# Substitutions in an antibody Fv against a putative ribose-5-phosphate isomerase B

The target is a bacterial protein, a putative ribose-5-phosphate isomerase B.

Target sequence: MSKTIVIGSDHGGFNLKKVLIEALQDWGYTVEDEGPDCLDSCDYPLFAAKVVDKIKADNEKLGVLICGTGQGMTMTANRMGVRAALCTNEFLARMSREHNDARILCLGERVTGQGVALGILKAFLETDFGGDRHQRRIDLIDTVSK

The binder is an antibody Fv with heavy (HC) and light (LC) chains, each numbered sequentially.

Starting design: VH: EVQLVESGGGLIQPGGSLRLSCVVSGFDIDDYAMSWIRQAPGKGLEWVSVIGIFGQTQYADSVKGRFTISRDSSQNTLYLQMNSLRAEDTAVYYCARNKLLRLAWGQGTLVTVSS VL: DIQMTQSPSPLSASVGDRVTITCQASQDISDYLNWYQQKPGKAPKLLIHDATTLEAGVPSRFSGSGSGTDFTFTISSLQPEDIATYYCQQSKKWPLTFGGGTKVEIK

Structure prediction before any mutation:
């Protein structure tokens, strides 16, 4: 079970990021905040890359990326080769872990209210990968992409 | 008002067992990581164990395999089951809540392990 | 685990003295460091969090500084009620760990 969560956002996800950090800390997780520290406009791919690099470096870590809709963060992380799931509900969060071994949860601050986002994050963190036939399909994701 | 009240301490012989309890109020025990921290007489503070909200646990090496942290959400109570007690386990045991990486402490319960 | 080394231990000073306690972490903990005061028979009381931020109601004679691995706690003018043992505690990662403590006594 992961003990460290790597989190990042852009300016559009900054406020939700702060709410999630507080909750993660209260839940007993070490949090590595890759930024930003303020609401100033910034480029989401740069912060996505910081999180992805740490997830690649340590397979015991999980990540969280937040922007306005979550779409740009999701696209960037997946193009960099780490399975990222954009989740708008708890079922998607559970399935992304159980079936797809997603390593990064993506959220949109303009899409998902804070209470719902906390529930999505909880579901993501409490759910383990199911293994077995799911592993084979995940391996295919990597081979068909390159 | 946040309160943490430990109980279950006492005098026990080496090799014995005790279960400590910590009843909390002013917050839901399921919302925060909870710890046991101990202090031998005249000595410093030593973290003993933590339980996260999903039941994930960690233990100090000195107690691993002998102590078990748990909680009962319906009674808002944290537990520490202490088995195979040794003289060096003699300490005041504090219950603590972690919020924003800061600890709120109970007043402690004394465990004395002596022949 | 992150080891916390605290000095001096113990410390004697006169009322009105400037008291300095240091704490060193075995690895970079940024500003994730707390300072606690413990009086005999009592639970520790949080004085400073995030290395430099005073808890509400804590007198301004207490201060903290530092980041990374080296941290300092200062009492600018020691008062009789400040007789206590002071602990640093890193809050960067589990398990949380404490310095060995500094017992401050009046000469």
């Amino acid at each position: 079970m992961s003990k460290t969560i790597v989190i990042g956002s852009d300016h559009g996800g900054f406020n939700l990021k702060k709410v999630l950090i507080e909750a993660l800390q209260d839940w007993g997780y070490t949090v590595e905040d890759e930024g930003p520290d303020c609401l100033d406009s910034c480029d989401y791919p740069l912060f996505a890359a910081k999180v992805v690099d740490k997830i690649k470096a340590d397979n015991e870590k999980l990540g969280v990326l937040i922007c306005g809709t979550g779409q740009g963060m999701t696209m960037t992380a997946n193009r960099m080769g780490v399975r990222a799931a954009l989740c708008t509900n708890e079922f998607l969060a559970r399935m992304s872990r159980e079936h797809n071994d997603a390593r990064i949860l993506c959220l949109g601050e303009r899409v998902t209210g804070q209470g719902v986002a906390l529930g999505i994050l909880k579901a993501f963190l409490e759910t383990d990968f199911g293994g077995d036939r799911h592993q084979r399909r995940i391996d295919l994701i990597d081979t068909v992409s390159k | 008002e946040v309160q943490l009240v430990e109980s279950g301490g006492g005098l026990i012989q080496p090799g014995g067992s005790l279960r400590l309890s910590c009843v909390v109020s002013g917050f839901d025990i399921d919302d925060y990581a909870m710890s046991w921290i101990r202090q031998a007489p005249g000595k410093g503070l030593e973290w003993v164990s933590v339980i996260g909200i999903f039941g994930q646990t960690q233990y100090a090496d000195s107690v691993k395999g002998r102590f078990t942290i748990s909680r009962d959400s319906s009674q808002n109570t944290l537990y520490l089951q202490m088995n195979s007690l040794r003289a060096e386990d003699t300490a005041v045991y504090y219950c603590a809540r972690n919020k924003l990486l800061r600890l709120a402490w109970g007043q402690g319960t004394l465990v004395t392990v002596s022949s | 685990d992150i080891q916390m080394t605290q000095s001096p231990s113990p410390l004697s000073a006169s009322v009105g003295d400037r008291v300095t306690i240091t704490c060193q972490a075995s690895q970079d903990i940024s500003d994730y460091l707390n300072w606690y005061q413990q009086k005999p028979g009592k639970a520790p009381k949080l004085l400073i969090h995030d290395a430099t931020t005073l808890e509400a109601g804590v007198p301004s004679r207490f201060s903290g500084s530092g980041s990374g691995t080296d941290f300092t706690f200062t009492i600018s003018s020691l008062q009789p009620e400040d007789i206590a043992t002071y602990y640093c505690q890193q809050s960067k990662k589990w398990p949380l760990t404490f310095g060995g403590g500094t017992k401050v006594e009046i000469k």

The target site comprises helical residues E22, Q25, D26, W27, K122, L125 and E126, strand residue T30, and loop residues M1, S2, K3, G28 and Y29. Binder residues carry HC or LC, and all others are the target's. All structures and binding outcomes here are computed predictions, with no measurements behind them.

## HC D31R and LC S91N

HC D31 grazes W27, and LC S91 has no steady target contact. What do arginine and asparagine do here?

The variant is predicted to bind more tightly and becomes the current lead. HC R31 makes no steady contact, LC N91 brushes Q25, and HC A33 now packs against W27. Removing a negative charge may suit this acidic site, but neither substitution can be credited alone.

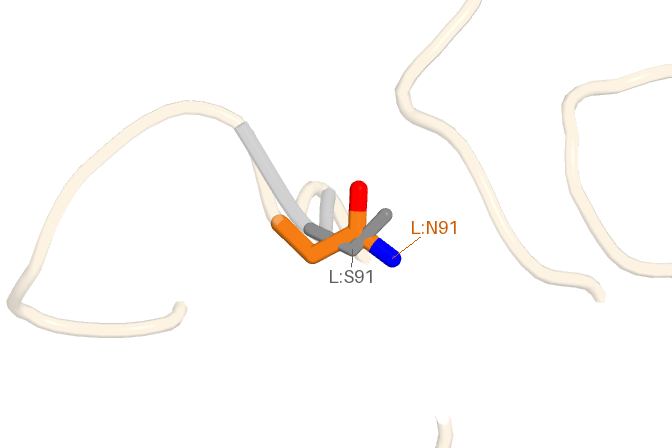
LC S91N, with the old side chain gray, the new one orange and no target residue (blue in these close-ups) near enough to draw. Dashes in these pictures mark polar contacts in a single prediction; a bond that most other predictions lack is treated as absent in the text.

## HC L100I

The backbone of HC L100 hydrogen-bonds to D26. Can its isomer stand in?

Predicted affinity decreases sharply. The bond survives and LC N91 gains a backbone bond to Q25, while HC A33 loses its W27 packing. These contacts hardly explain the drop; isoleucine's branch beside the backbone may strain CDR-H3.

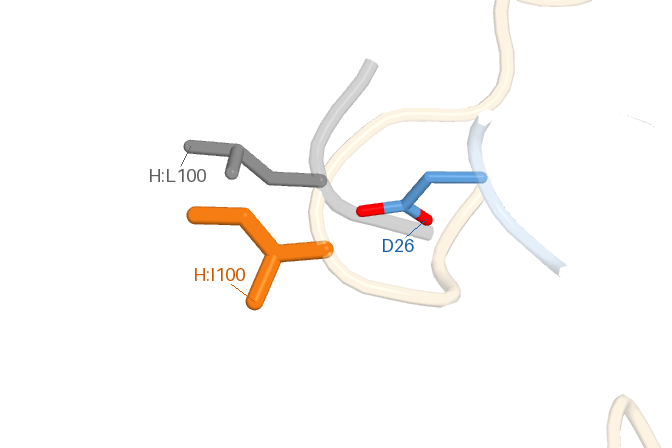
HC L100I beside target D26.

## HC A33P and LC K92R

HC A33 packs against W27, and the LC K92 backbone bonds to Q25. How do proline and arginine fare?

The pair ranks far worse, with no reliable placement on the target. Proline restricts the backbone and lacks an amide hydrogen, which could disturb CDR-H1, though arginine may share the blame.

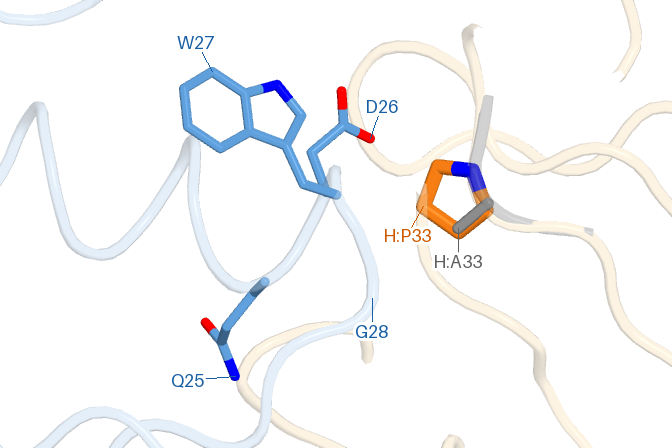
HC A33P superimposed near target Q25, D26, W27 and G28.

## HC I53F and LC W94Q

HC I53 packs against W27 and bonds to it backbone to backbone. LC W94 rests on G28 and bonds to the Q25 backbone. What follows from adding one ring and removing another?

Much weaker binding is predicted, and the pose becomes uncertain. Phenylalanine may crowd W27, or glutamine may fail to replace the flat indole over G28.

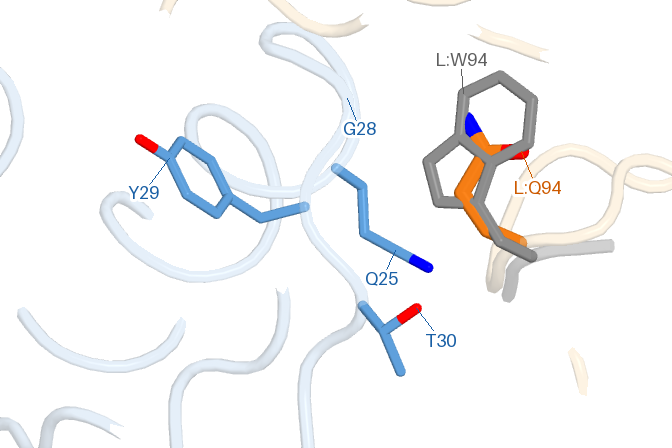
LC W94Q superimposed near target Q25, G28, Y29 and T30.

## HC Q58N

HC Q58 hydrogen-bonds to T30 and the G28 backbone. What does a shorter amide change?

It is expected to help, and the variant becomes the current lead. HC N58 keeps only the T30 bond, and HC A33 loses its W27 packing. The contacts do not explain the gain, although a shorter side chain may cost less to hold still.

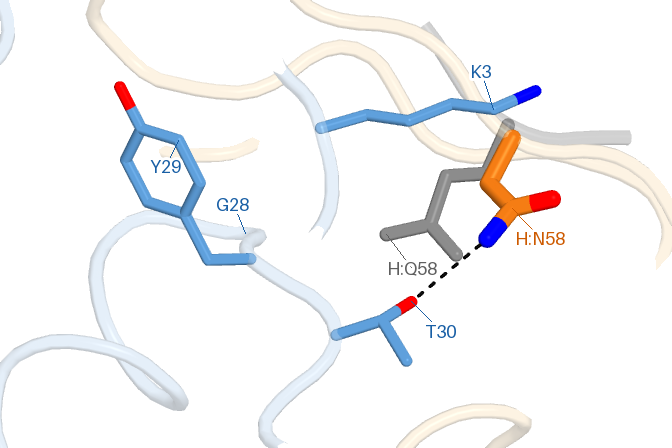
HC Q58N with target K3, G28, Y29 and T30.

## HC F54K and HC N98K

HC F54 nestles against Y29, K122, L125 and E126, while HC N98 bonds to the side chain and backbone of D26. What if both become lysine?

This is expected to hurt badly, and no dependable pose emerges. Despite the acidic neighbors, lysine probably replaces neither the ring's nonpolar face nor the amide's bonding geometry well.

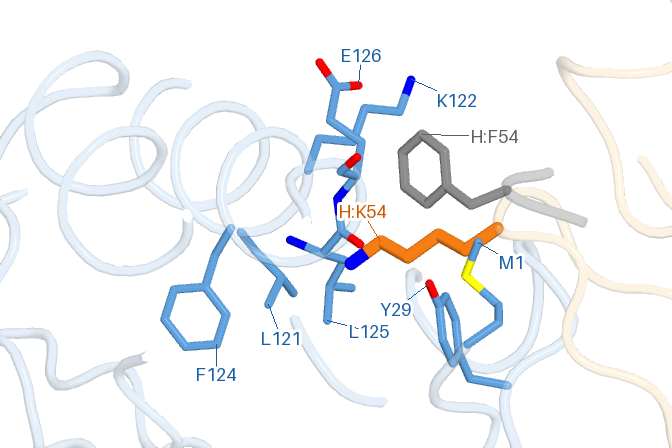
HC F54K superimposed near target M1, Y29, L121, K122, F124, L125 and E126.

## LC K92L and LC K93Q

Both lysines only skim Q25. How does the Fv do with neutral replacements?

It ranks far worse and has no well-defined pose. Such faint contacts explain little. The lost charges may have complemented the acidic target surface, or CDR-L3 may change shape.

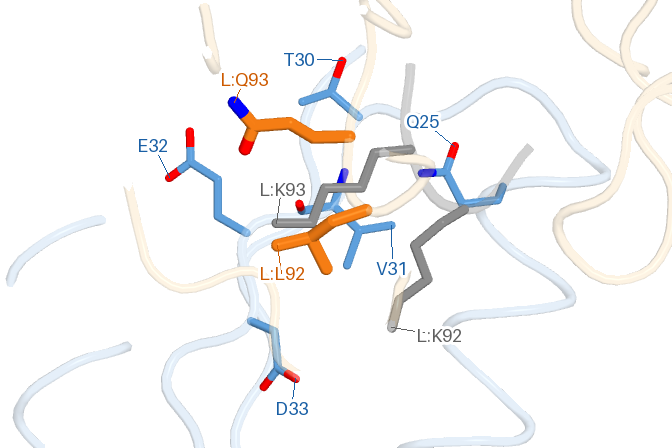
LC K92L and LC K93Q with target Q25, T30, V31, E32 and D33.

## HC F54Y and LC Y32N

HC F54 lies against Y29, K122, L125 and E126, and LC Y32 against E22. What happens with tyrosine at the first and asparagine at the second?

Predicted affinity decreases steeply, leaving the pose in doubt. The added hydroxyl may be awkward to bury, or asparagine too small to cover E22.

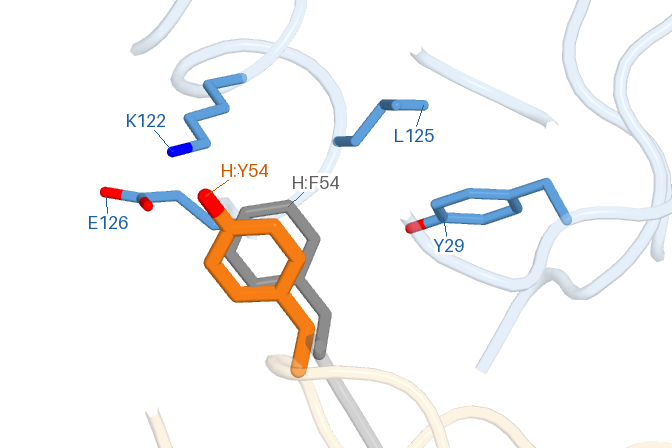
HC F54Y superimposed near target Y29, K122, L125 and E126.

## HC G52L and HC F54W

HC G52 lightly touches W27 and G28, next to the patch that HC F54 covers. How does CDR-H2 respond to larger residues at both?

The variant is predicted to bind far more weakly and finds no convincing pose. Crowding is plausible at either position, since this loop runs close to the target backbone.

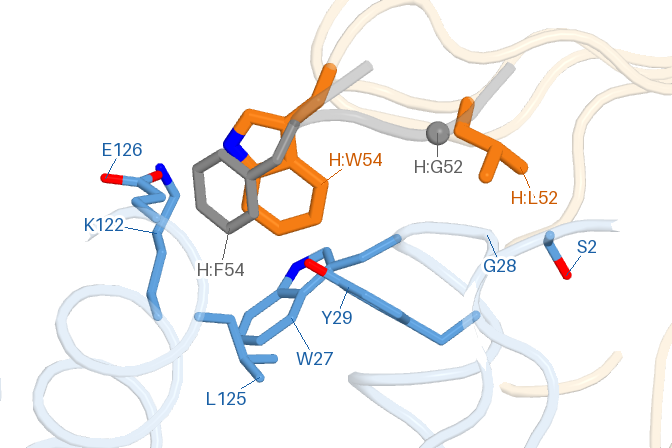
HC G52L and HC F54W with target S2, W27, G28, Y29, K122, L125 and E126.

## HC I53V

HC I53 holds W27 through packing and a backbone bond. Does one carbon fewer matter?

The variant ranks far worse. Valine keeps both contacts, but HC N98 loses its bond to the D26 backbone. LC W94 trades Q25 for Y29, and the LC K92 backbone bonds to Q25. Isoleucine's extra carbon may seat the Fv in a way that supports distant contacts.

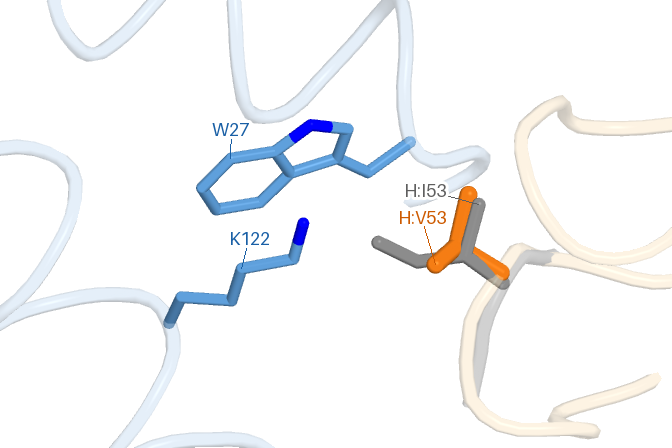
HC I53V with target W27 and K122.

## HC L101G

HC L101 packs along E22, Q25 and D26, and its backbone bonds to D26. What happens without the side chain?

Predicted affinity decreases greatly. The backbone bond remains, but the packing vanishes, HC N98 switches from D26 to the Q25 backbone, and HC Q56 leaves K3. New backbone bonds from HC A33 and LC K92 apparently cannot repay the lost cover on the helix.

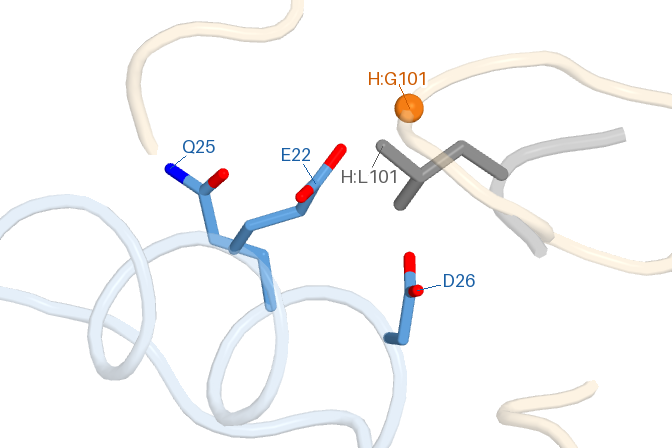
HC L101G with target E22, Q25 and D26.

## HC N98S

HC N98 bonds to both the side chain and backbone of D26. What does serine make of this position?

The variant is predicted to bind more weakly. Serine just brushes D26 and is probably too short. HC L101 also loses its D26 packing, and LC D28 comes near the like-charged target D37.

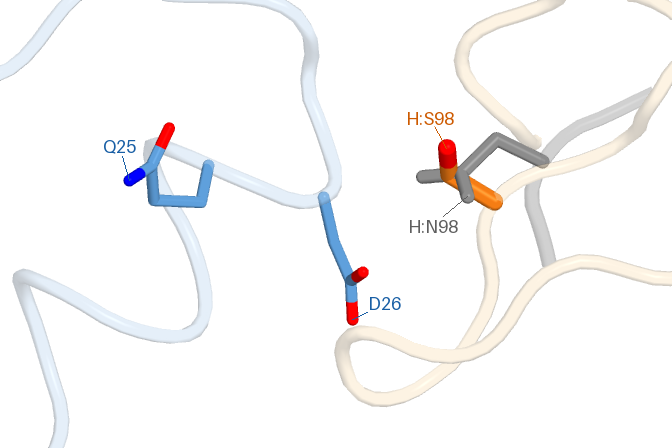
HC N98S with target Q25 and D26.

## HC V50Y and HC F54Y

HC V50 makes slight contact with G28, and HC F54 covers Y29, K122, L125 and E126. How do two tyrosines fare?

They are expected to hurt greatly, and the Fv cannot be placed reliably. Both variants containing HC F54Y rank far worse, which casts suspicion on its hydroxyl, but bulk near G28 could also be responsible.

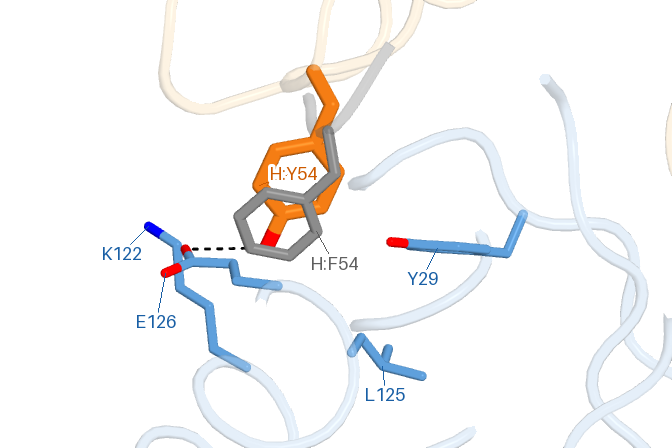
HC F54Y with target Y29, K122, L125 and E126.

## HC F54L and HC L101W

HC F54 packs on Y29, K122, L125 and E126, and HC L101 on E22, Q25 and D26. What if the first shrinks and the second grows?

The variant ranks about the same, so the current lead stays. In a shifted pose, HC L54 keeps all its partners except Y29, while HC W101 covers I21, E22 and Q25 but leaves D26. Both remain hydrophobic, which may explain the tolerance, though a gain could be masking a loss.

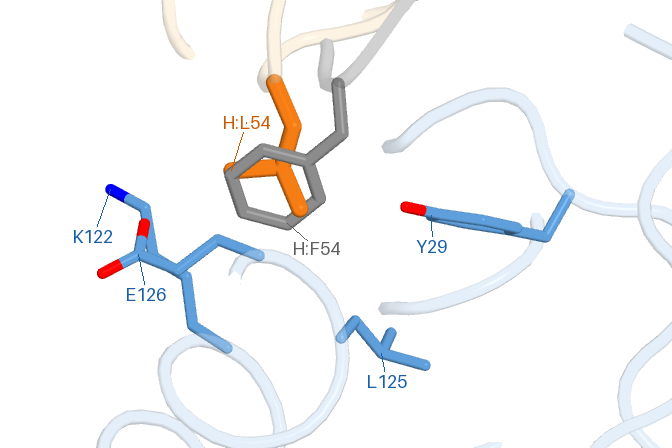
HC F54L with target Y29, K122, L125 and E126.

## HC N98Q and LC S30N

HC N98 hydrogen-bonds to D26, whereas LC S30 has no steady target contact. What comes of lengthening both?

Predicted affinity increases, and this becomes the current lead. HC Q98 packs against D26 without those bonds, HC A33 regains W27, and LC N91 bonds to Q25. LC N30 still has no steady contact, so glutamine's reach is the likelier cause, though it is never tested alone.

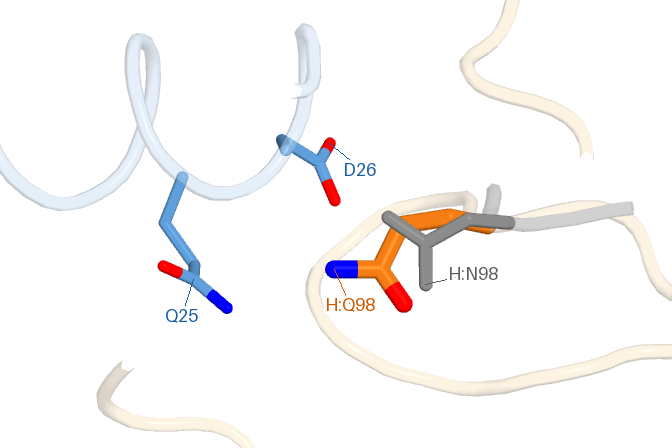
HC N98Q with target Q25 and D26.

## HC F54S

HC F54 still sits against Y29, K122, L125 and E126. How does a small polar residue do?

Binding is predicted to be far weaker. The pose shifts, with HC S54 packing on A49 and bonding to D53, while HC Q56 and HC T57 lose K3. This lone substitution suggests that a sizable hydrophobic side chain here anchors the Fv.

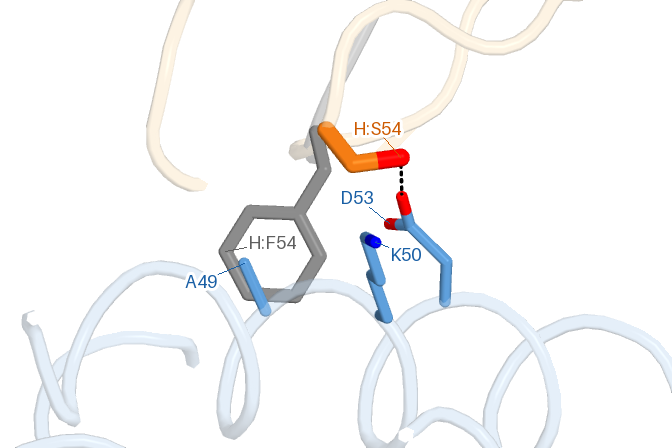
HC F54S with target A49, K50 and D53.

## What this target wants from a binder

The best design carries HC D31R, HC Q58N, HC N98Q, LC S30N and LC S91N. It ranks far better than the start, and its modelled interface is confident.

Final design: VH: EVQLVESGGGLIQPGGSLRLSCVVSGFDIDRYAMSWIRQAPGKGLEWVSVIGIFGQTNYADSVKGRFTISRDSSQNTLYLQMNSLRAEDTAVYYCARQKLLRLAWGQGTLVTVSS VL: DIQMTQSPSPLSASVGDRVTITCQASQDINDYLNWYQQKPGKAPKLLIHDATTLEAGVPSRFSGSGSGTDFTFTISSLQPEDIATYYCQQNKKWPLTFGGGTKVEIK

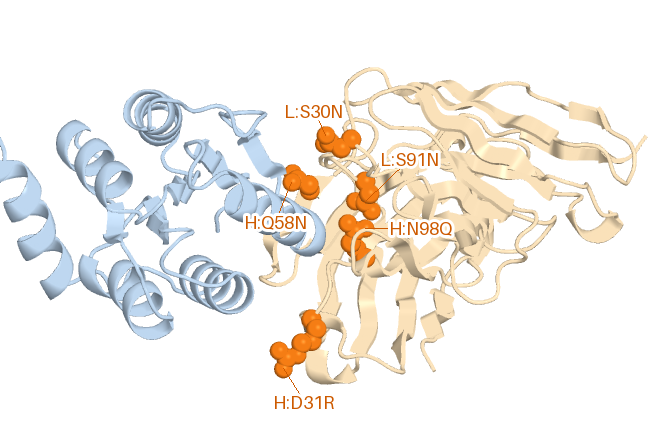
The final complex, with the target pale blue, the binder pale orange and the changed side chains as orange spheres.

The predictions favor a hydrophobic CDR-H2 anchor: HC I53 on W27, and HC F54 against Y29, K122, L125 and E126, with HC Q56 and HC T57 holding K3 nearby. Along the helix, they favor leucine at HC 100, a large hydrophobe at HC 101, and an amide at HC 98 that reaches D26. LC Y32 meets E22, LC N91 bonds to Q25, and LC W94 covers Q25 and G28. Asparagine is preferred to glutamine at HC 58.

They disfavor serine at HC 54 or HC 98, glycine at HC 101, and even the conservative HC I53V and HC L100I. On the weaker evidence of paired substitutions, they also argue against added bulk in CDR-H2, proline at HC 33, neutralizing the CDR-L3 lysines, and removing the rings of LC Y32 or LC W94.